Substitutions in a minibinder against a Staphylococcus carnosus ATPase

The target is a T2SS/T4P/T4SS family ATPase from Staphylococcus carnosus, or possibly one domain of it.

Target sequence: MKRLLDTILTDAISKNVSDIHFIPIEKEVIIKFRIHDDLINYDNIEILTYLKLLTFMKFQAVLDVSNYHQAQSGQTTFKHQKLYNLRVSTLPLSLGIESCVIRLSPQYFYQDTDRDGPKHFYHLMNKKQGLILFTGPTGVL

Starting minibinder: MRFRVRVSRVDFDGMTITESYPEVDLDDLVDRLRREGFTVAATRLRAGDNEFLLLPVRRDDRLHALLIVDLNTGDAEILTFPPPPQ

Folding the sequences together gives this model.
């Protein structure tokens, strides 16, 4: 699942995607990319593949992986050339399945030296959360 | 109904298949888990022709595993989660 997620995220970054949508429809899940005002089809995956991917995304974003009944939102990071914040949002649909949206935003300190007042604080926060999220057994999960 | 089962560990490096089991009866598996002190819930998921059963496995409100059962194919996957840090 990590390799599939990394591929999707890397492709989204290369195309300047702001949001990745996972939309369950009948036998499969449609993956769409939002690029500015356009929402384009990227790929389709099987429901079982999506359920495992969704479980992994929930685990990474510190969501409740067994809650299919309430909308959830959490955050994680992904590095590809620069560091990105990922906001993972899930929304229950009928029949126990959920849609998911990943919003990608670059770290402010990486894009501009002087435009964003909180960039120093934002950098510090990402270092601490990155250590917590990615150090494994010594971090808080 | 009997299901071919695969076990996968959810971790930061991704899901790793750790073991495959021969076919098991789902009711027998659930009964065994309950005898061992686990709570097993069930949620049915239907998407088009796809039909799944999602079974969280808990003890003391800690999630230990999630069973994903494909009711159409007879395949099942057990996703195991690492214990909390000490």
């Amino acid at each position: 699942m990590k390799r599939l997620l990394d591929t999707i995220l890397t492709d989204a970054i290369s195309k300047n995607v702001s949001d990745i949508h996972f939309i369950p429809i009948e036998k499969e899940v449609i993956i769409k990319f939002r690029i500015h005002d356009d929402l384009i089809n990227y790929d389709n995956i099987e429901i079982l593949t999506y359920l495992k991917l969704l479980t992994f995304m929930k685990f990474q974003a510190v969501l409740d992986v067994s809650n299919y009944h309430q909308a959830q939102s959490g955050q994680t990071t992904f590095k590809h050339q620069k560091l990105y914040n990922l906001r993972v949002s899930t929304l229950p649909l009928s029949l126990g399945i959920e849609s998911c949206v990943i919003r990608l935003s670059p770290q402010y300190f990486y894009q501009d030296t002087d435009r964003d007042g909180p960039k120093h604080f934002y950098h510090l926060m990402n270092k601490k959360q990155g250590l917590i999220l990615f150090t494994g057994p010594t971090g808080v999960l | 109904m009997r299901f071919r089962v695969r076990v996968s560990r959810v971790d930061f490096d991704g899901m790793t298949i750790t073991e495959s089991y021969p076919e098991v009866d789902l009711d027998d598996l659930v009964d065994r888990l309950r005898r061992e002190g686990f709570t097993v819930a069930a949620t049915r998921l239907r998407a088009g022709d796809n039909e799944f059963l999602l079974l969280p496995v808990r003890r003391d409100d800690r999630l230990h595993a999630l069973l994903i059962v494909d009711l159409n194919t007879g395949d099942a996957e057990i996703l195991t989660f690492p214990p909390p840090p000490q």

All structures and effects on binding are computed predictions, not measurements.

The first candidate carries F12N, replacing a binder loop residue that rests against target Q60. It is predicted to bind far better and becomes the parent. The binder shifts, N12 only grazes target K2, F56, F59 and Q60, and binder R6 approaches the like-charged target K52. These contacts do not explain the gain, though the smaller, polar side chain may let the binder settle differently.

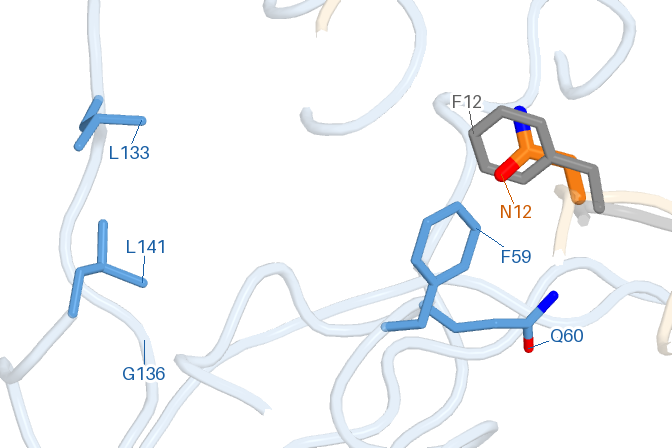
F12N with target F59 and Q60, showing the old side chain in gray, the new one in orange and target residues in blue. In every panel, a dashed line is a polar contact in that particular model; the text follows the consensus of the predictions, so the two can differ.

In M15V/L45F/A47E/P56A, the original residues all meet the target: M15 at M1, K52 and F56, L45 at L51, G96 and I97, A47 at I47, and P56 at S66. The set is computed to be strongly unfavorable. No reliable binding mode emerges. Crowding at binder position 45 or a charge beside target I47 could contribute, but neither is tested alone.

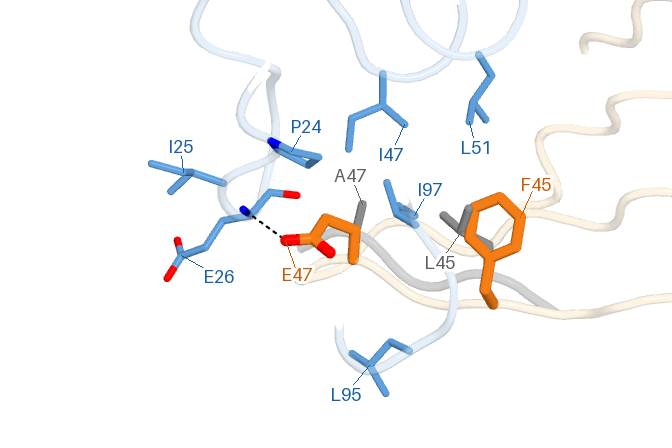
A47E and L45F with target E26, I47, L51 and I97.

G14E/M15Y/L54F/F81I alters G14, which skims target K2 and F56, along with M15, L54 (against target Y68) and F81 (against target T55, F59 and V65). This candidate is predicted to bind much worse. It cannot be placed with confidence, possibly because several fitted hydrophobic side chains change shape at once.

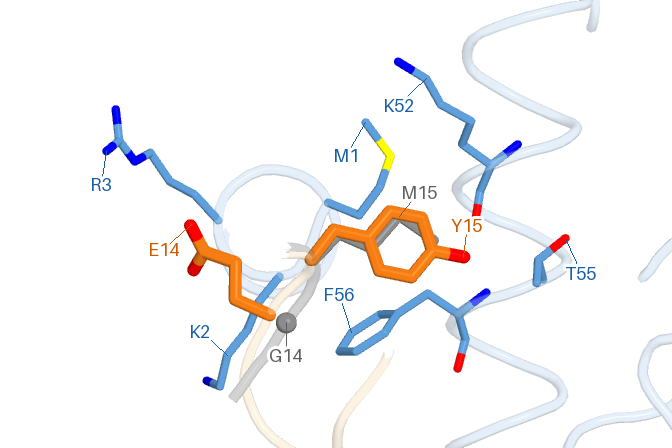
M15Y and G14E overlaid on the parent's pose, with target M1, K2, K52 and F56.

In D11S/R44P/A47F/N50Q, A47 starts against target I47, while the other residues make only glancing contacts: D11 with target F56 and F59, R44 with L95, and N50 with K27. The combination is expected to help and is carried forward as the parent. F47 spreads across target P24 through E28, I47 and I97. P44 now rests on target L95, Q50 on I47, and M15 also reaches T55, while S11 remains peripheral. The ring plausibly covers surface that alanine left open, although the credit belongs to the whole set.

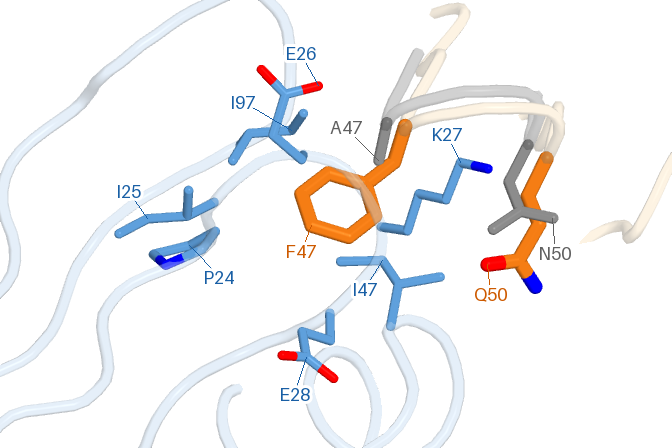
A47F and N50Q with target P24 through E28, I47 and I97.

L45A/L66R/E77D/P82V changes L45, which lies on target L51, G96 and I97, and L66, which brushes T55, V65 and Y68. It also replaces E77, the salt-bridge partner of target K52, and P82, which sits on target F59. Binding is predicted to be worse. In a shifted pose, A45 keeps only target G96 and V82 scarcely reaches F59. D77 retains the salt bridge and R66 hydrogen-bonds to target T55 and Y68, but these polar contacts apparently do not offset the lost nonpolar ones.

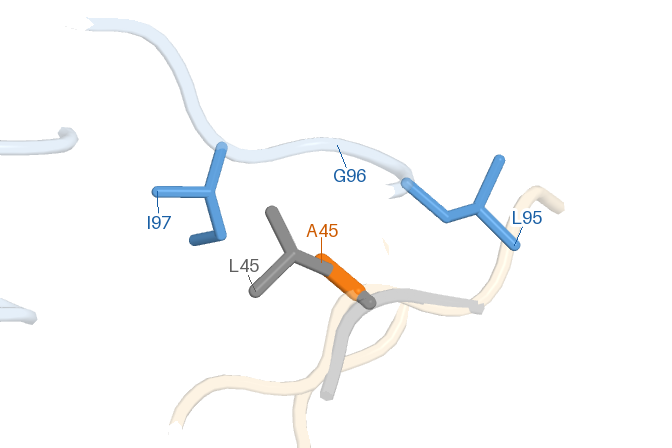
L45A with target L95, G96 and I97, the parent overlaid on the new pose.

S8Y/S11T/N12D/F47A combines changes at S8, which has no stable contact, and the peripheral S11 and N12 with removal of the ring spanning target P24 through E28, I47 and I97. It is computed to be unfavorable. A47 touches only target I47, and binder P82 loses target F59. Y8 and T11 make marginal contacts, and D12 forms a backbone hydrogen bond with target Q60. Loss of the ring is a likely cause, though it is not isolated.

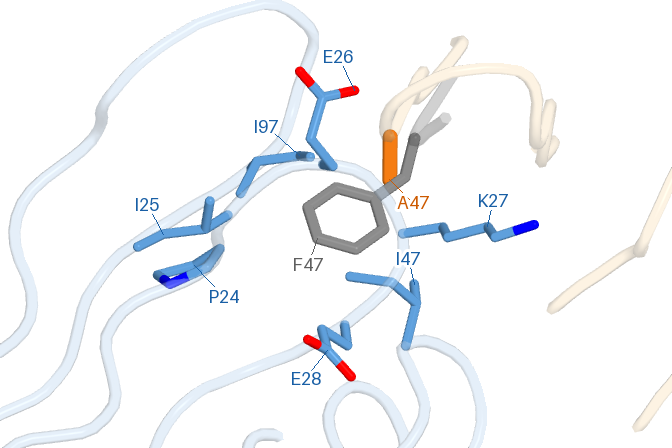
F47A with target P24 through E28, I47 and I97.

R62Y replaces a binder residue with no lasting target contact. Predicted binding is essentially unchanged, and the parent is kept. Y62 also stays clear of the target, which probably explains the tolerance. Binder F52 loses contact with target L51 at no evident cost.

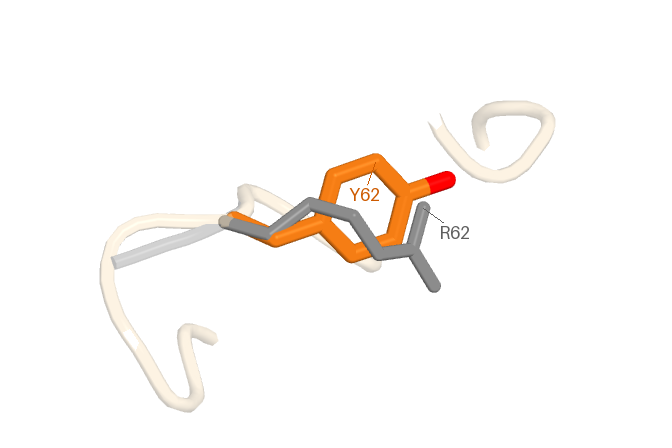
R62Y, with no target residue near enough to draw.

D13Q/P44F/L54E/I68K changes D13, which grazes target K2, and the residues resting on target L95 (P44), Y68 (L54) and L51 (I68). The set is expected to hurt severely. No dependable complex is found. Charges at binder positions 54 and 68 would be costly to bury against the aromatic and aliphatic surface there, which may account for the result.

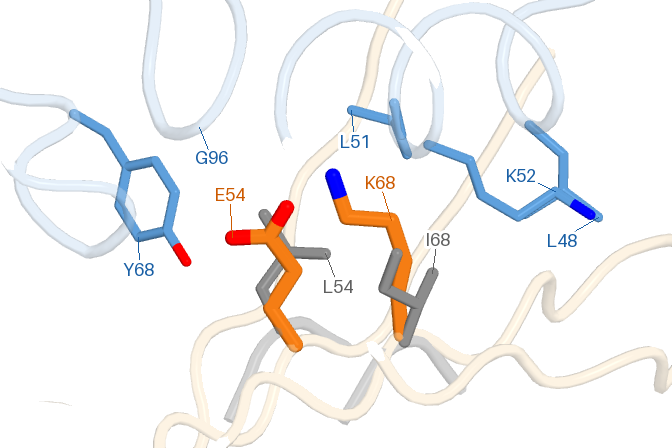
I68K and L54E overlaid on the parent's pose, with target L48, L51, K52 and Y68.

D13E lengthens the acidic loop residue at the fringe of target K2. The computed effect is neutral, and the substitution is not adopted. E13 still only grazes K2, so its extra reach seems to add little. Binder F52 again loses target L51.

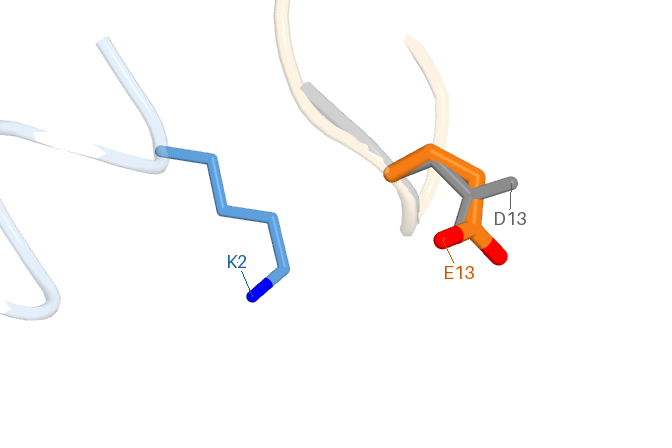
D13E with target K2.

S11D/P44R/F47Y/Q50D affects S11 near target F56 and F59, P44 on L95, F47 on the patch around P24, and Q50 on I47. The candidate is predicted to bind far worse. Y47 hydrogen-bonds to the backbone of target P24, I25 and E26 and lies against them, but gives up K27, E28, I47 and I97. R44, D50 and D11 make only slight contacts, and binder P82 loses target F59. The new hydrogen bonds seem a poor trade for hydrophobic coverage, although the tyrosine cannot be blamed alone.

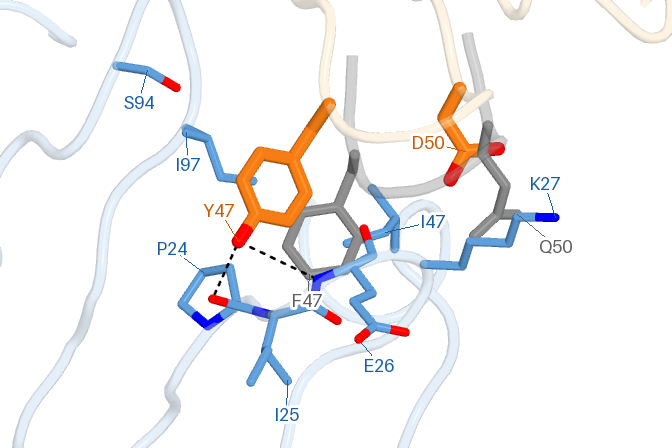
F47Y and Q50D with target P24, I25, E26, I47 and I97.

R46K/F47W/Q50E/L63V changes F47 and Q50 again, together with R46, which brushes target I97, and L63, which lies on V65 and S66. The prediction is about the same as for the parent, which is retained. W47 covers target P24, I25, E26, S94 and I97, E50 keeps I47, and V63 keeps V65 and S66, while K46 has no stable partner. Preserving much of the nonpolar contact probably makes the set tolerable.

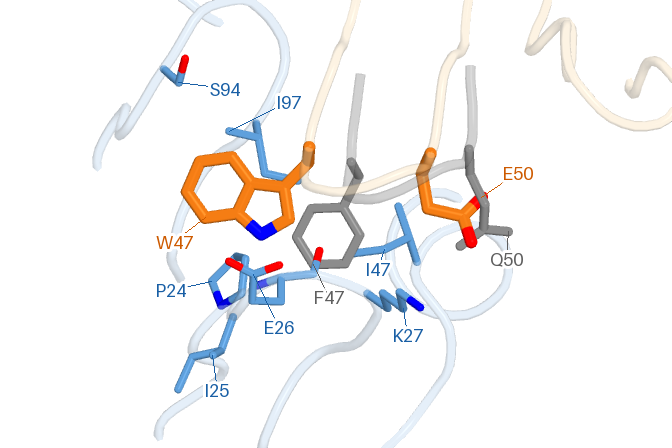
F47W and Q50E with target P24, I25, E26, I47, S94 and I97.

N12P/T43S/L45Y/F47H alters the peripheral N12, T43 on target L95, and both L45 and F47, which share target I97. It is computed to be highly unfavorable. The model finds no trustworthy arrangement. More polar side chains at binder positions 45 and 47 may suit this patch poorly, and proline could also distort the loop.

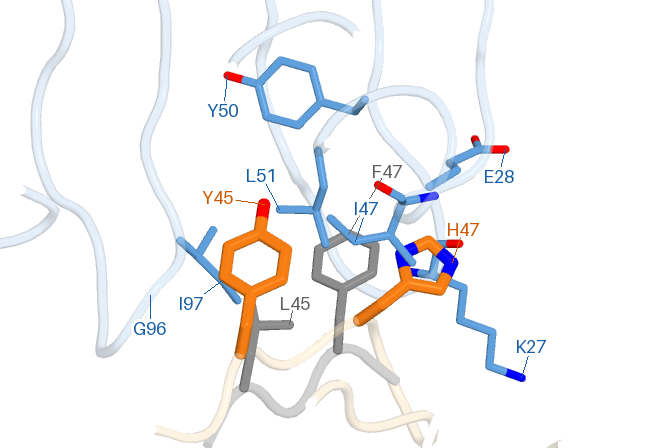
F47H and L45Y overlaid on the parent's pose, with target I47, L51, G96 and I97.

L45Q puts an amide in place of the leucine on target L51, G96 and I97. This substitution is expected to hurt. Q45 touches target G96 and hydrogen-bonds to its backbone, but loses L51 and I97. Binder R46 gains a backbone hydrogen bond to target L95, and F47 trades target I25 and E26 for L51. As the only change, it suggests that leucine's nonpolar fit is worth more than these hydrogen bonds.

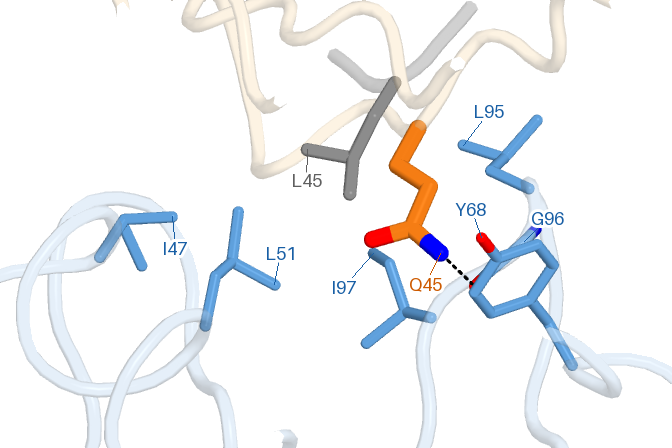
L45Q with target L51, L95, G96 and I97.

F52N removes the binder ring that lies across target I47, L48 and L51. The candidate is predicted to bind much worse. N52 holds no steady contact with the target. A short polar side chain presumably cannot cover this hydrophobic helix face.

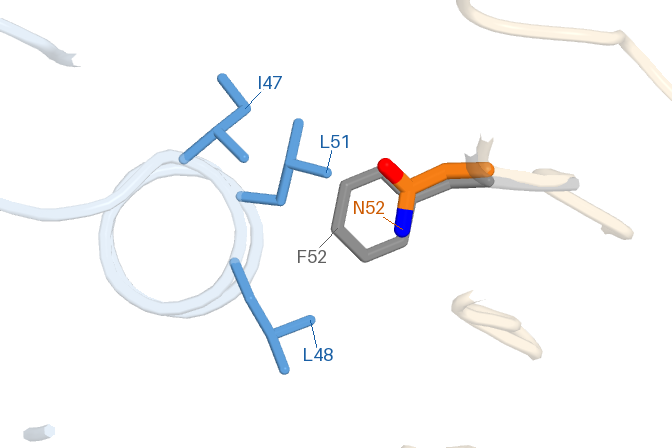
F52N with target I47, L48 and L51.

N12S/T43S/L63V/L79A trims the peripheral N12 and the residues on target L95 (T43), V65 and S66 (L63), and T55 (L79). The computed effect is strongly unfavorable. The binder has no well-defined placement. Because L63V was tolerated in another set, the other substitutions are likelier causes, perhaps through lost packing at target L95 or T55.

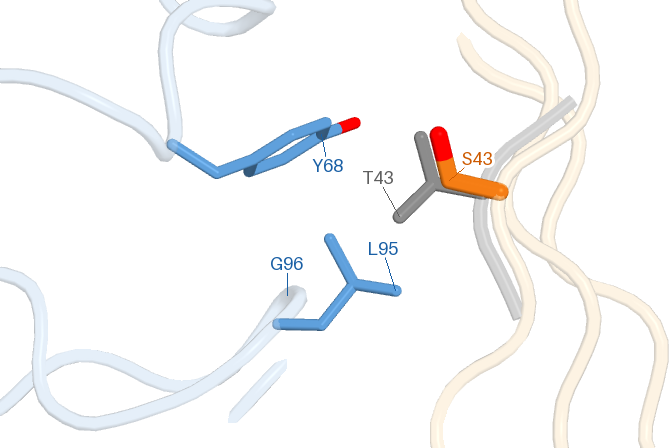
T43S overlaid on the parent's pose, with target Y68, L95 and G96.

D75E lengthens a binder strand residue that has no stable target contact. No appreciable change in binding is predicted, so the parent stands. E75 likewise finds no partner, consistent with a position outside the interface.

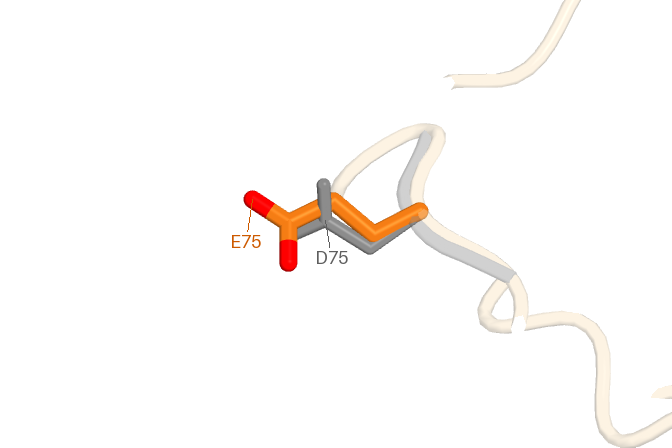
D75E with the parent overlaid on the new pose and no target residue near enough to draw.

The best design overall carries D11S/F12N/R44P/A47F/N50Q. It is predicted to bind far better than the starting minibinder, with a confidently modelled interface.

Final sequence: MRFRVRVSRVSNDGMTITESYPEVDLDDLVDRLRREGFTVAATPLRFGDQEFLLLPVRRDDRLHALLIVDLNTGDAEILTFPPPPQ

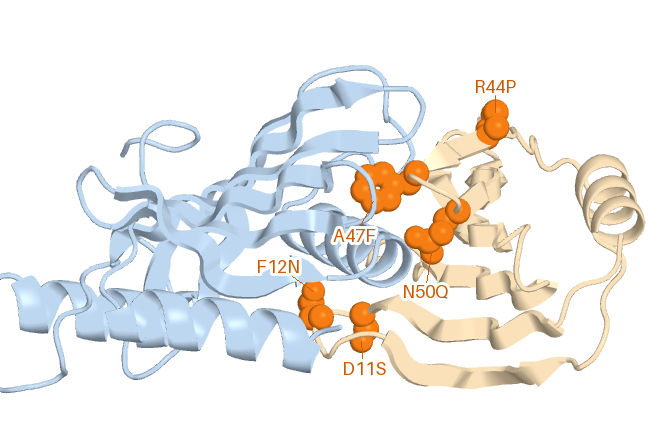
The final complex, with the target in pale blue, the binder in pale orange and side chains that differ from the start as orange spheres.

The predictions favor a binder that covers this target's hydrophobic surface with well-fitted nonpolar side chains. Single substitutions support phenylalanine at binder position 52 for target I47, L48 and L51, leucine at 45 for target L51, G96 and I97, and asparagine over phenylalanine at loop position 12. Combined substitutions point to a large hydrophobic ring at binder position 47, phenylalanine or possibly tryptophan, for the patch around target P24 through E26 and I97.

Less directly, the models favor keeping binder M15, L54, I68, L79, F81 and P82 along target L51 through F59, V65 and Y68, and T43 and P44 on target L95. Salt bridges from binder E77 to target K52 and from binder R58 to target D64 persist in the final design, as does the backbone hydrogen bond from binder G48 to target E26, though their value is not isolated. The changes tried at binder positions 13, 62 and 75 make little predicted difference. The predictions disfavor shrinking the central hydrophobic residues, placing charges in their sites, or trading their packing for hydrogen bonds.